# Fitting an antibody Fv to a DUF2493 protein

## The starting design

The target is a DUF2493 domain-containing protein from Clostridiales Family XVII. Incertae Sedis. The binder is an antibody Fv, a pair of heavy and light variable domains that each carry three binding loops, or CDRs.

Target sequence: MWRIIICGSRHWTDPAPIARVIQALPPDTVVITGGAPGADALAHRLALQRGLRTGVFPAAWATEGRRAGPLRNQRMLEAGADAVYAFRCPGASPGTDHMVRIARAAHVPVRVITPDLPEPQGDTPLTAR

Starting design: VH: EVQLVESGAEVKKPGSSVKVSCKASGGDFSDQDISWVRQAPGQGLEWMGRILPIFDTARYAQKFQGRVTITADESTSTAYMELSSLRSEDTAVYYCARLDSQRLHLGFDYWGQGTTVTVSS VL: QSALTQPASVSGSLGQSVTISCTGTSSEIGNLDYVSWYQQHPGKAPNLMIYDTIRASGVSNRFSGSKSGNTASLTISGLQAEDEADYYCSSSTKNNNYVFGGGTKLTVL

Here is the predicted structure of the unmutated complex.
């Protein structure tokens, strides 16, 4: 059973890059997420839609306070991981960056994926808002 | 369409090493889960190990742990199996096999043609 | 000894049915959640026939797979001469490994 951590920015909205990763996983994969909004929630939903096993490690905010995110990331990694996928938006993403740092320190392979930018078109409608 | 093409037959002396290649075509290499399976003359199939290039990690059968190394090169879409400290009982056909190209099951739906490795003095 | 046990041989006459068993004999195998079946003719690579009771694409409906408990079965109905081959089951293990059964030689009489 492969164990894959998928994490990322709380503001990640595009399911397509996450879906491409999830469709490429072996069917005997467990997708591990931290239960956050954005990339975590999308990855969890997409993994379930494909019929993969999942594991969710929610942060214990009520008991661990400001350290809940980092401590949850450490619990995810200590449970075992074969790789980490991090879907990272531009700007501040301290939870994602923490997971990337501790995974690399533990010699777990990490893939960082950033959002694609749309290609400019010569006739973009002004009223499409 | 997926195709797996293995390197040519090899004759080796005891104590040496062999490295067999498996070039994949007809798909995205990052989607491939490649196993190596051998078959000694008149014997059954024996799983040796697997690699998933997207994870850059491999798993080995306990029997081969310490003697086998499985690697992959995404730039050439090629997987490799190296078996060291060869003995006469390592004489076999070595297959690479791809786990389900559609990612729906755990069956090997594509196989290389096999590489005959003969270990003799 | 493989963690998957198959009979060494089975035989049947043209037009009959045969069943080949595959039994998990190790705790590493678990419940046989991912059993597959392969046909191998002499000098050829194995060919996937059944995955988890489902026929692989292009496989005749004369081939069917089933499982109960720690035993999987391949049934071949309406035996034909070309069905004479070696048949292997395989399963995944709990540690991302695979194992093959010892193989079964099918003879068509």

Positions count from 1 along each sequence shown, not by Kabat or IMGT. Binder residues are marked heavy or light. All structures here are predictions, and designs are ranked by a computational score, not by experiment.

The starting Fv has no confident pose on the target, so we begin without a dependable map of which residues touch. Each edit is made on the best design so far and compared with it. In the close-ups, the old side chain is gray, the new one orange and target residues blue.

## Charged and polar positions in CDR-H2, H3 and L3

Replacing heavy Arg50 in CDR-H2 with aspartate ranked worse. A long, positive side chain becomes a short, negative one, changing reach and charge together. Neither design has a confident pose, so no particular contact can be blamed.

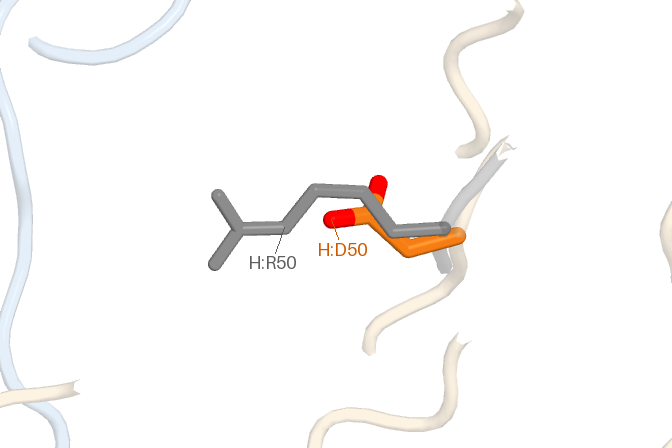
Heavy Arg50 to aspartate, with the old binder laid onto the new pose and no target residue close enough to draw. Here and below, any dashes link polar atoms that lie close in one sampled model; the text goes by what most predictions agree on, which may be fewer bonds.

Histidine in place of heavy Arg50 also ranked worse, again without a confident pose. Histidine is shorter than arginine and mostly neutral. The two results together suggest that avoiding a negative charge is not enough, and that arginine's length or positive charge is useful here.

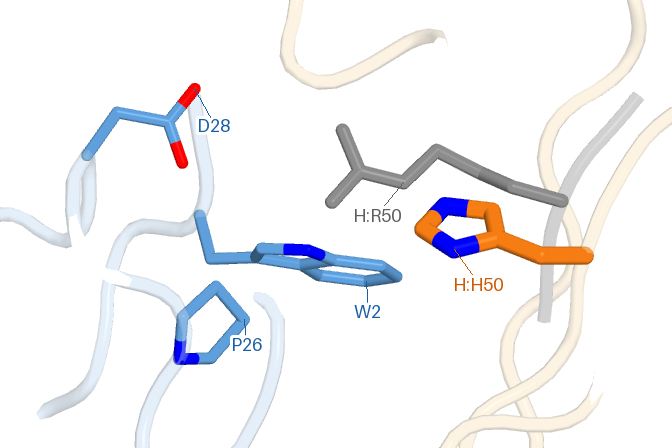
Heavy Arg50 to histidine, with target Trp2, Pro26 and Asp28.

Changing heavy Arg103 in CDR-H3 to asparagine ranked worse. The small amide can still form hydrogen bonds but gives up charge and reach. With the placement uncertain before and after, contacts cannot say which loss mattered.

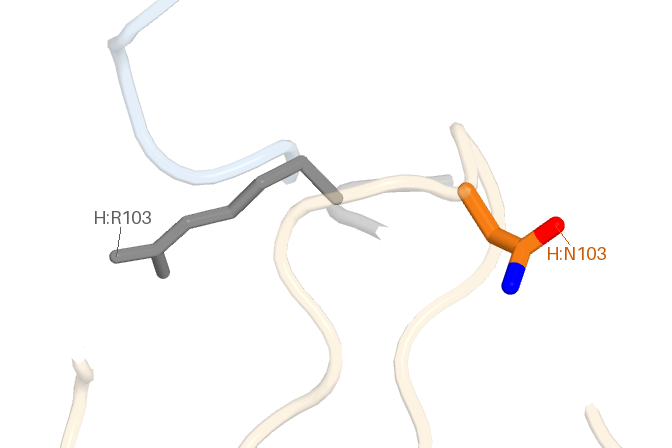
Heavy Arg103 to asparagine, with the old binder laid onto the new pose and no target residue near enough to show.

Turning light Asn96 in CDR-L3 into aspartate ranked worse. The two are nearly the same shape, so the added negative charge or the lost hydrogen bond donor may be responsible. There is no reliable pose to check this against.

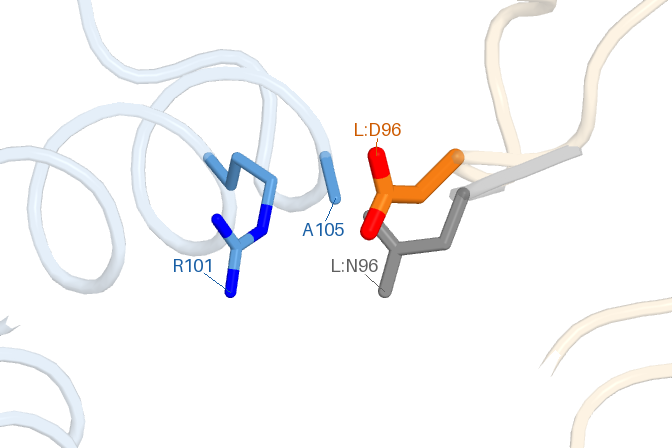
Light Asn96 to aspartate, with the old binder laid onto the new pose and target Arg101 and Ala105 shown.

## Nonpolar and aromatic positions in CDR-H2 and L1

Swapping heavy Leu52 in CDR-H2 for threonine ranked worse. Threonine is shorter and carries a hydroxyl, leaving less nonpolar surface for packing. That is a plausible cost, although neither version settles confidently on the target.

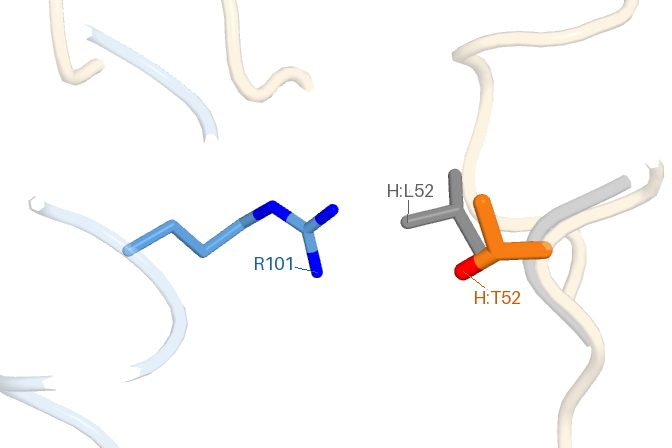
Heavy Leu52 to threonine, with the old binder laid onto the new pose and target Arg101 shown.

Replacing light Tyr34 in CDR-L1 with phenylalanine ranked about the same, and the starting design was kept. The edit removes only the ring's hydroxyl. Since both poses are uncertain, the tie says little about what that hydroxyl would contribute to a well-formed interface.

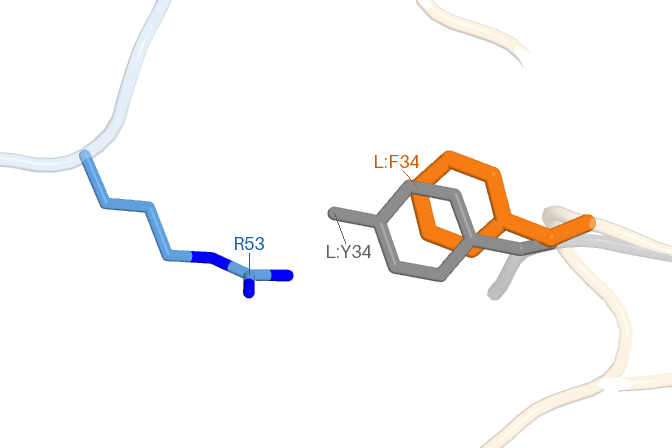
Light Tyr34 to phenylalanine, with target Arg53.

Changing heavy Phe55 in CDR-H2 to isoleucine ranked worse. Both are hydrophobic, which suggests that the size or flat shape of the ring matters. The pose remains uncertain, so the neighbors in the picture should not be read as established contacts.

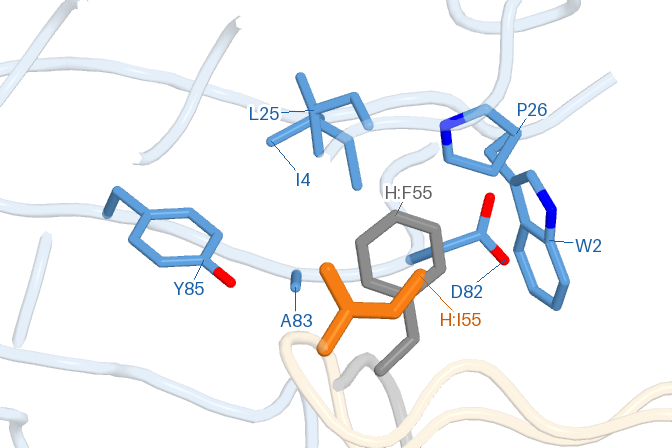
Heavy Phe55 to isoleucine, with target Trp2, Ile4, Leu25, Pro26, Asp82, Ala83 and Tyr85.

## Around target Pro27 and the N-terminus

Replacing heavy His105 in CDR-H3 with isoleucine ranked far better and became the running best. The Fv now has a confident pose, yet heavy Ile105 only grazes target Pro27, too slight a contact to explain the jump. One possibility is that a nonpolar, beta-branched residue steadies CDR-H3 in a shape that presents the flanking heavy Leu104 and Leu106 to the target. A residue can strongly affect a prediction while contributing little interface itself.

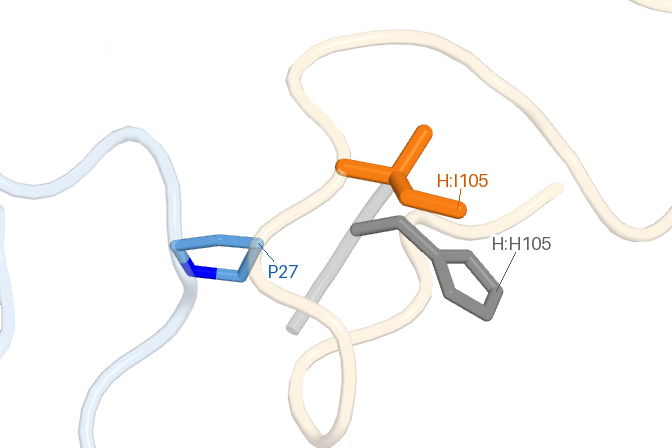
Heavy His105 to isoleucine, with target Pro27.

Changing light Asn96 to leucine ranked better and was carried forward. The asparagine packed against target Met1, and the two residues shared a hydrogen bond between their backbones. Leucine keeps both interactions and also packs against target Arg3.

A backbone hydrogen bond needs no polar side chain, so the amide could go without breaking it. Arginine, though charged at its tip, has a hydrocarbon stem that can suit a leucine neighbor. The added packing probably explains the rise, and aspartate, tried earlier on the starting design, offered no such nonpolar surface.

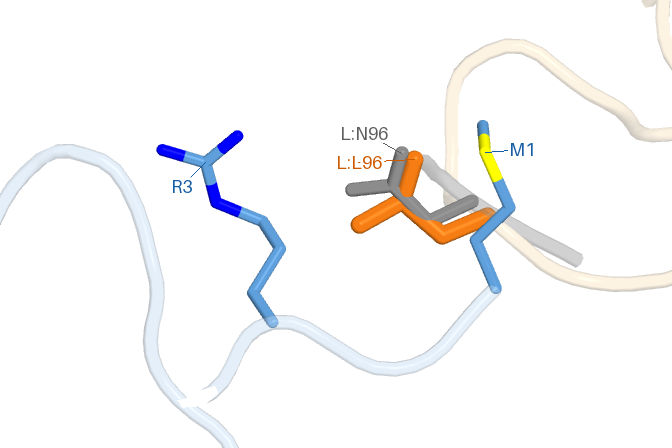
Light Asn96 to leucine, with target Met1 and Arg3.

## CDR-H2 and the target's strands

Putting phenylalanine in place of heavy Arg50 ranked far worse. In the running best, this arginine lies against target Trp2 and forms a salt bridge with target Asp28. With phenylalanine, the confident pose disappears. A ring could in principle pack on tryptophan, but it cannot supply the charge that pairs with aspartate. All three replacements at this position removed the positive charge and ranked lower, consistent with a need for both packing and charge.

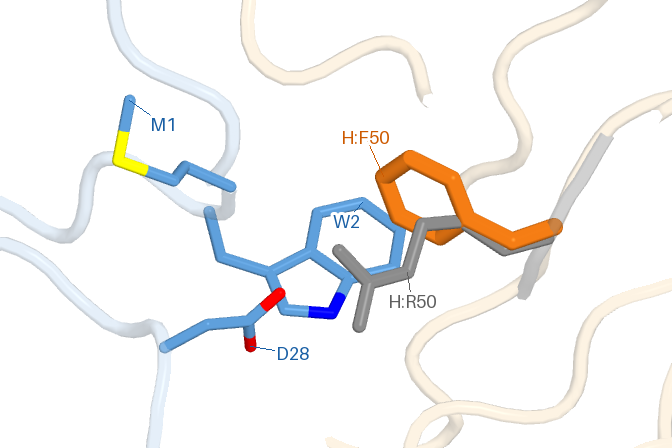
Heavy Arg50 to phenylalanine, with the variant laid onto the earlier design's pose and target Met1, Trp2 and Asp28 shown.

Changing heavy Phe55 to tyrosine ranked far worse. The phenylalanine nestles against target Ala83, Val84, Tyr85, Pro109 and Arg111, a patch formed mostly by strands, whereas the variant has no confident pose. Tyrosine adds just a hydroxyl, which may crowd this patch or be buried without a hydrogen bond partner. Taken with the isoleucine result, this points to a site that prefers a flat ring with no polar tip.

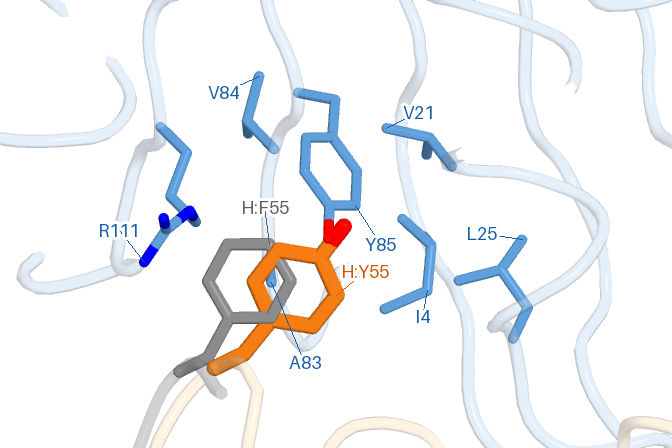
Heavy Phe55 to tyrosine, with the variant laid onto the earlier design's pose and target Ile4, Val21, Leu25, Ala83, Val84, Tyr85 and Arg111 shown.

Replacing heavy Pro53 with valine ranked better and gave a new running best. Neither residue makes steady contact with the target, and elsewhere heavy Asp33 stops packing on target Trp2. The contacts therefore offer no clear explanation. Proline restricts the backbone, so removing it may let CDR-H2 seat its other side chains more comfortably.

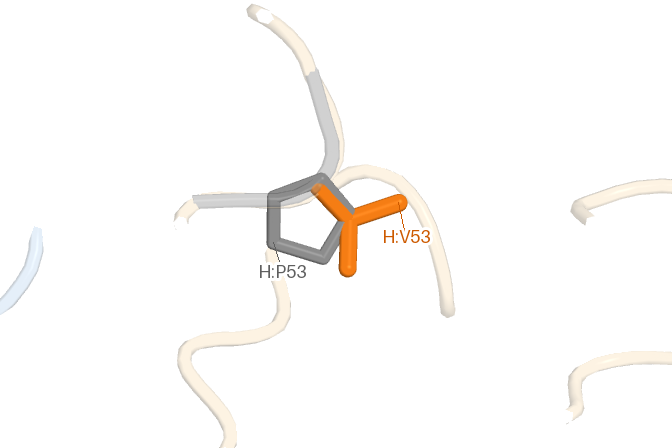
Heavy Pro53 to valine, with no target residue close enough to draw.

## Charges in CDR-H3 and at the end of CDR-H2

Exchanging heavy Asp100 in CDR-H3 for tyrosine ranked far worse. Both side chains merely brush target Pro27, and the differences appear elsewhere. Neighboring heavy Leu99 loses its packing on target Asp28, while heavy Asp33 returns to target Trp2. The bulky ring, or the loss of the carboxylate, may shift the loop away from a favorable fit. This is why the contacts of neighbors deserve as much attention as those of the edited residue.

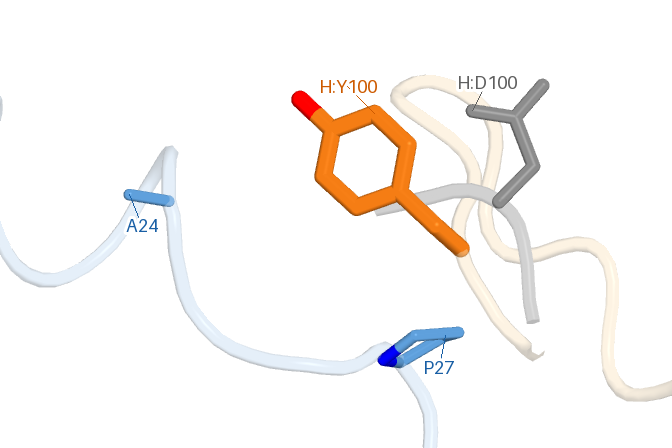
Heavy Asp100 to tyrosine, with target Ala24 and Pro27.

Changing heavy Arg59 in CDR-H2 to glutamate ranked far worse. The arginine rests on target Trp2 and makes a salt bridge with target Asp82, and the variant has no confident pose. In the same placement, glutamate would face a like charge. Repulsion in place of attraction is the likely cause, perhaps compounded by poorer packing on the tryptophan.

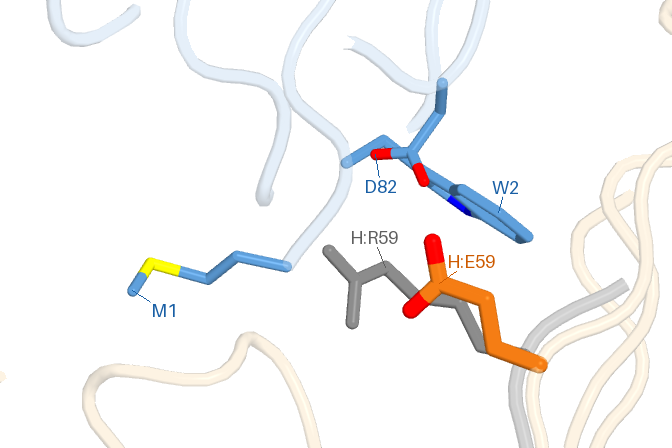
Heavy Arg59 to glutamate, with the variant laid onto the earlier design's pose and target Met1, Trp2 and Asp82 shown.

## The whole interface

The best design overall carries heavy His105 to isoleucine, light Asn96 to leucine and heavy Pro53 to valine. It ranked far better than the start and has a confident predicted interface, though whether it really binds is unknown.

Final design: VH: EVQLVESGAEVKKPGSSVKVSCKASGGDFSDQDISWVRQAPGQGLEWMGRILVIFDTARYAQKFQGRVTITADESTSTAYMELSSLRSEDTAVYYCARLDSQRLILGFDYWGQGTTVTVSS VL: QSALTQPASVSGSLGQSVTISCTGTSSEIGNLDYVSWYQQHPGKAPNLMIYDTIRASGVSNRFSGSKSGNTASLTISGLQAEDEADYYCSSSTKNLNYVFGGGTKLTVL

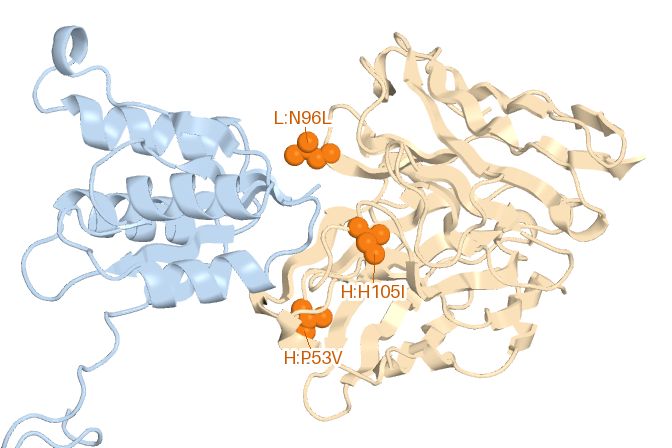
The whole final complex, with the target pale blue, the binder pale orange and side chains that differ from the start as orange spheres.

## What this target wants from a binder

The predictions favor arginines at heavy 50 and 59. Both pack on target Trp2, and they pair with target Asp28 and Asp82, respectively. Nonpolar packing completes this side of the interface: heavy Leu52 meets target Trp2 and Pro26, heavy Ile54 meets target Arg111, and heavy Phe55 covers the patch around target Tyr85.

The target loop at Pro27 and Asp28 is met by aliphatic side chains, heavy Leu99, Leu104 and Leu106, while a backbone hydrogen bond links heavy Ser101 to the target's own Arg50. Isoleucine at heavy 105 and valine at heavy 53 are favored despite little or no contact, possibly for their effect on loop shape.

The light chain supplies polar partners. Light Asp33 forms a salt bridge with target Arg53, light Tyr34 hydrogen bonds to the same arginine, and light Tyr98 hydrogen bonds to target Asp28. Of these three, only Tyr34 was varied, with little effect before the pose was confident. At light 96, the predictions favor leucine against target Met1 and Arg3.

The changes to avoid are removing the positive charge at heavy 50 or 59, giving heavy 55 a hydroxyl or taking away its ring, and placing a bulky tyrosine at heavy 100. On weaker evidence from uncertain poses, the predictions also disfavor threonine at heavy 52, asparagine at heavy 103 and aspartate at light 96.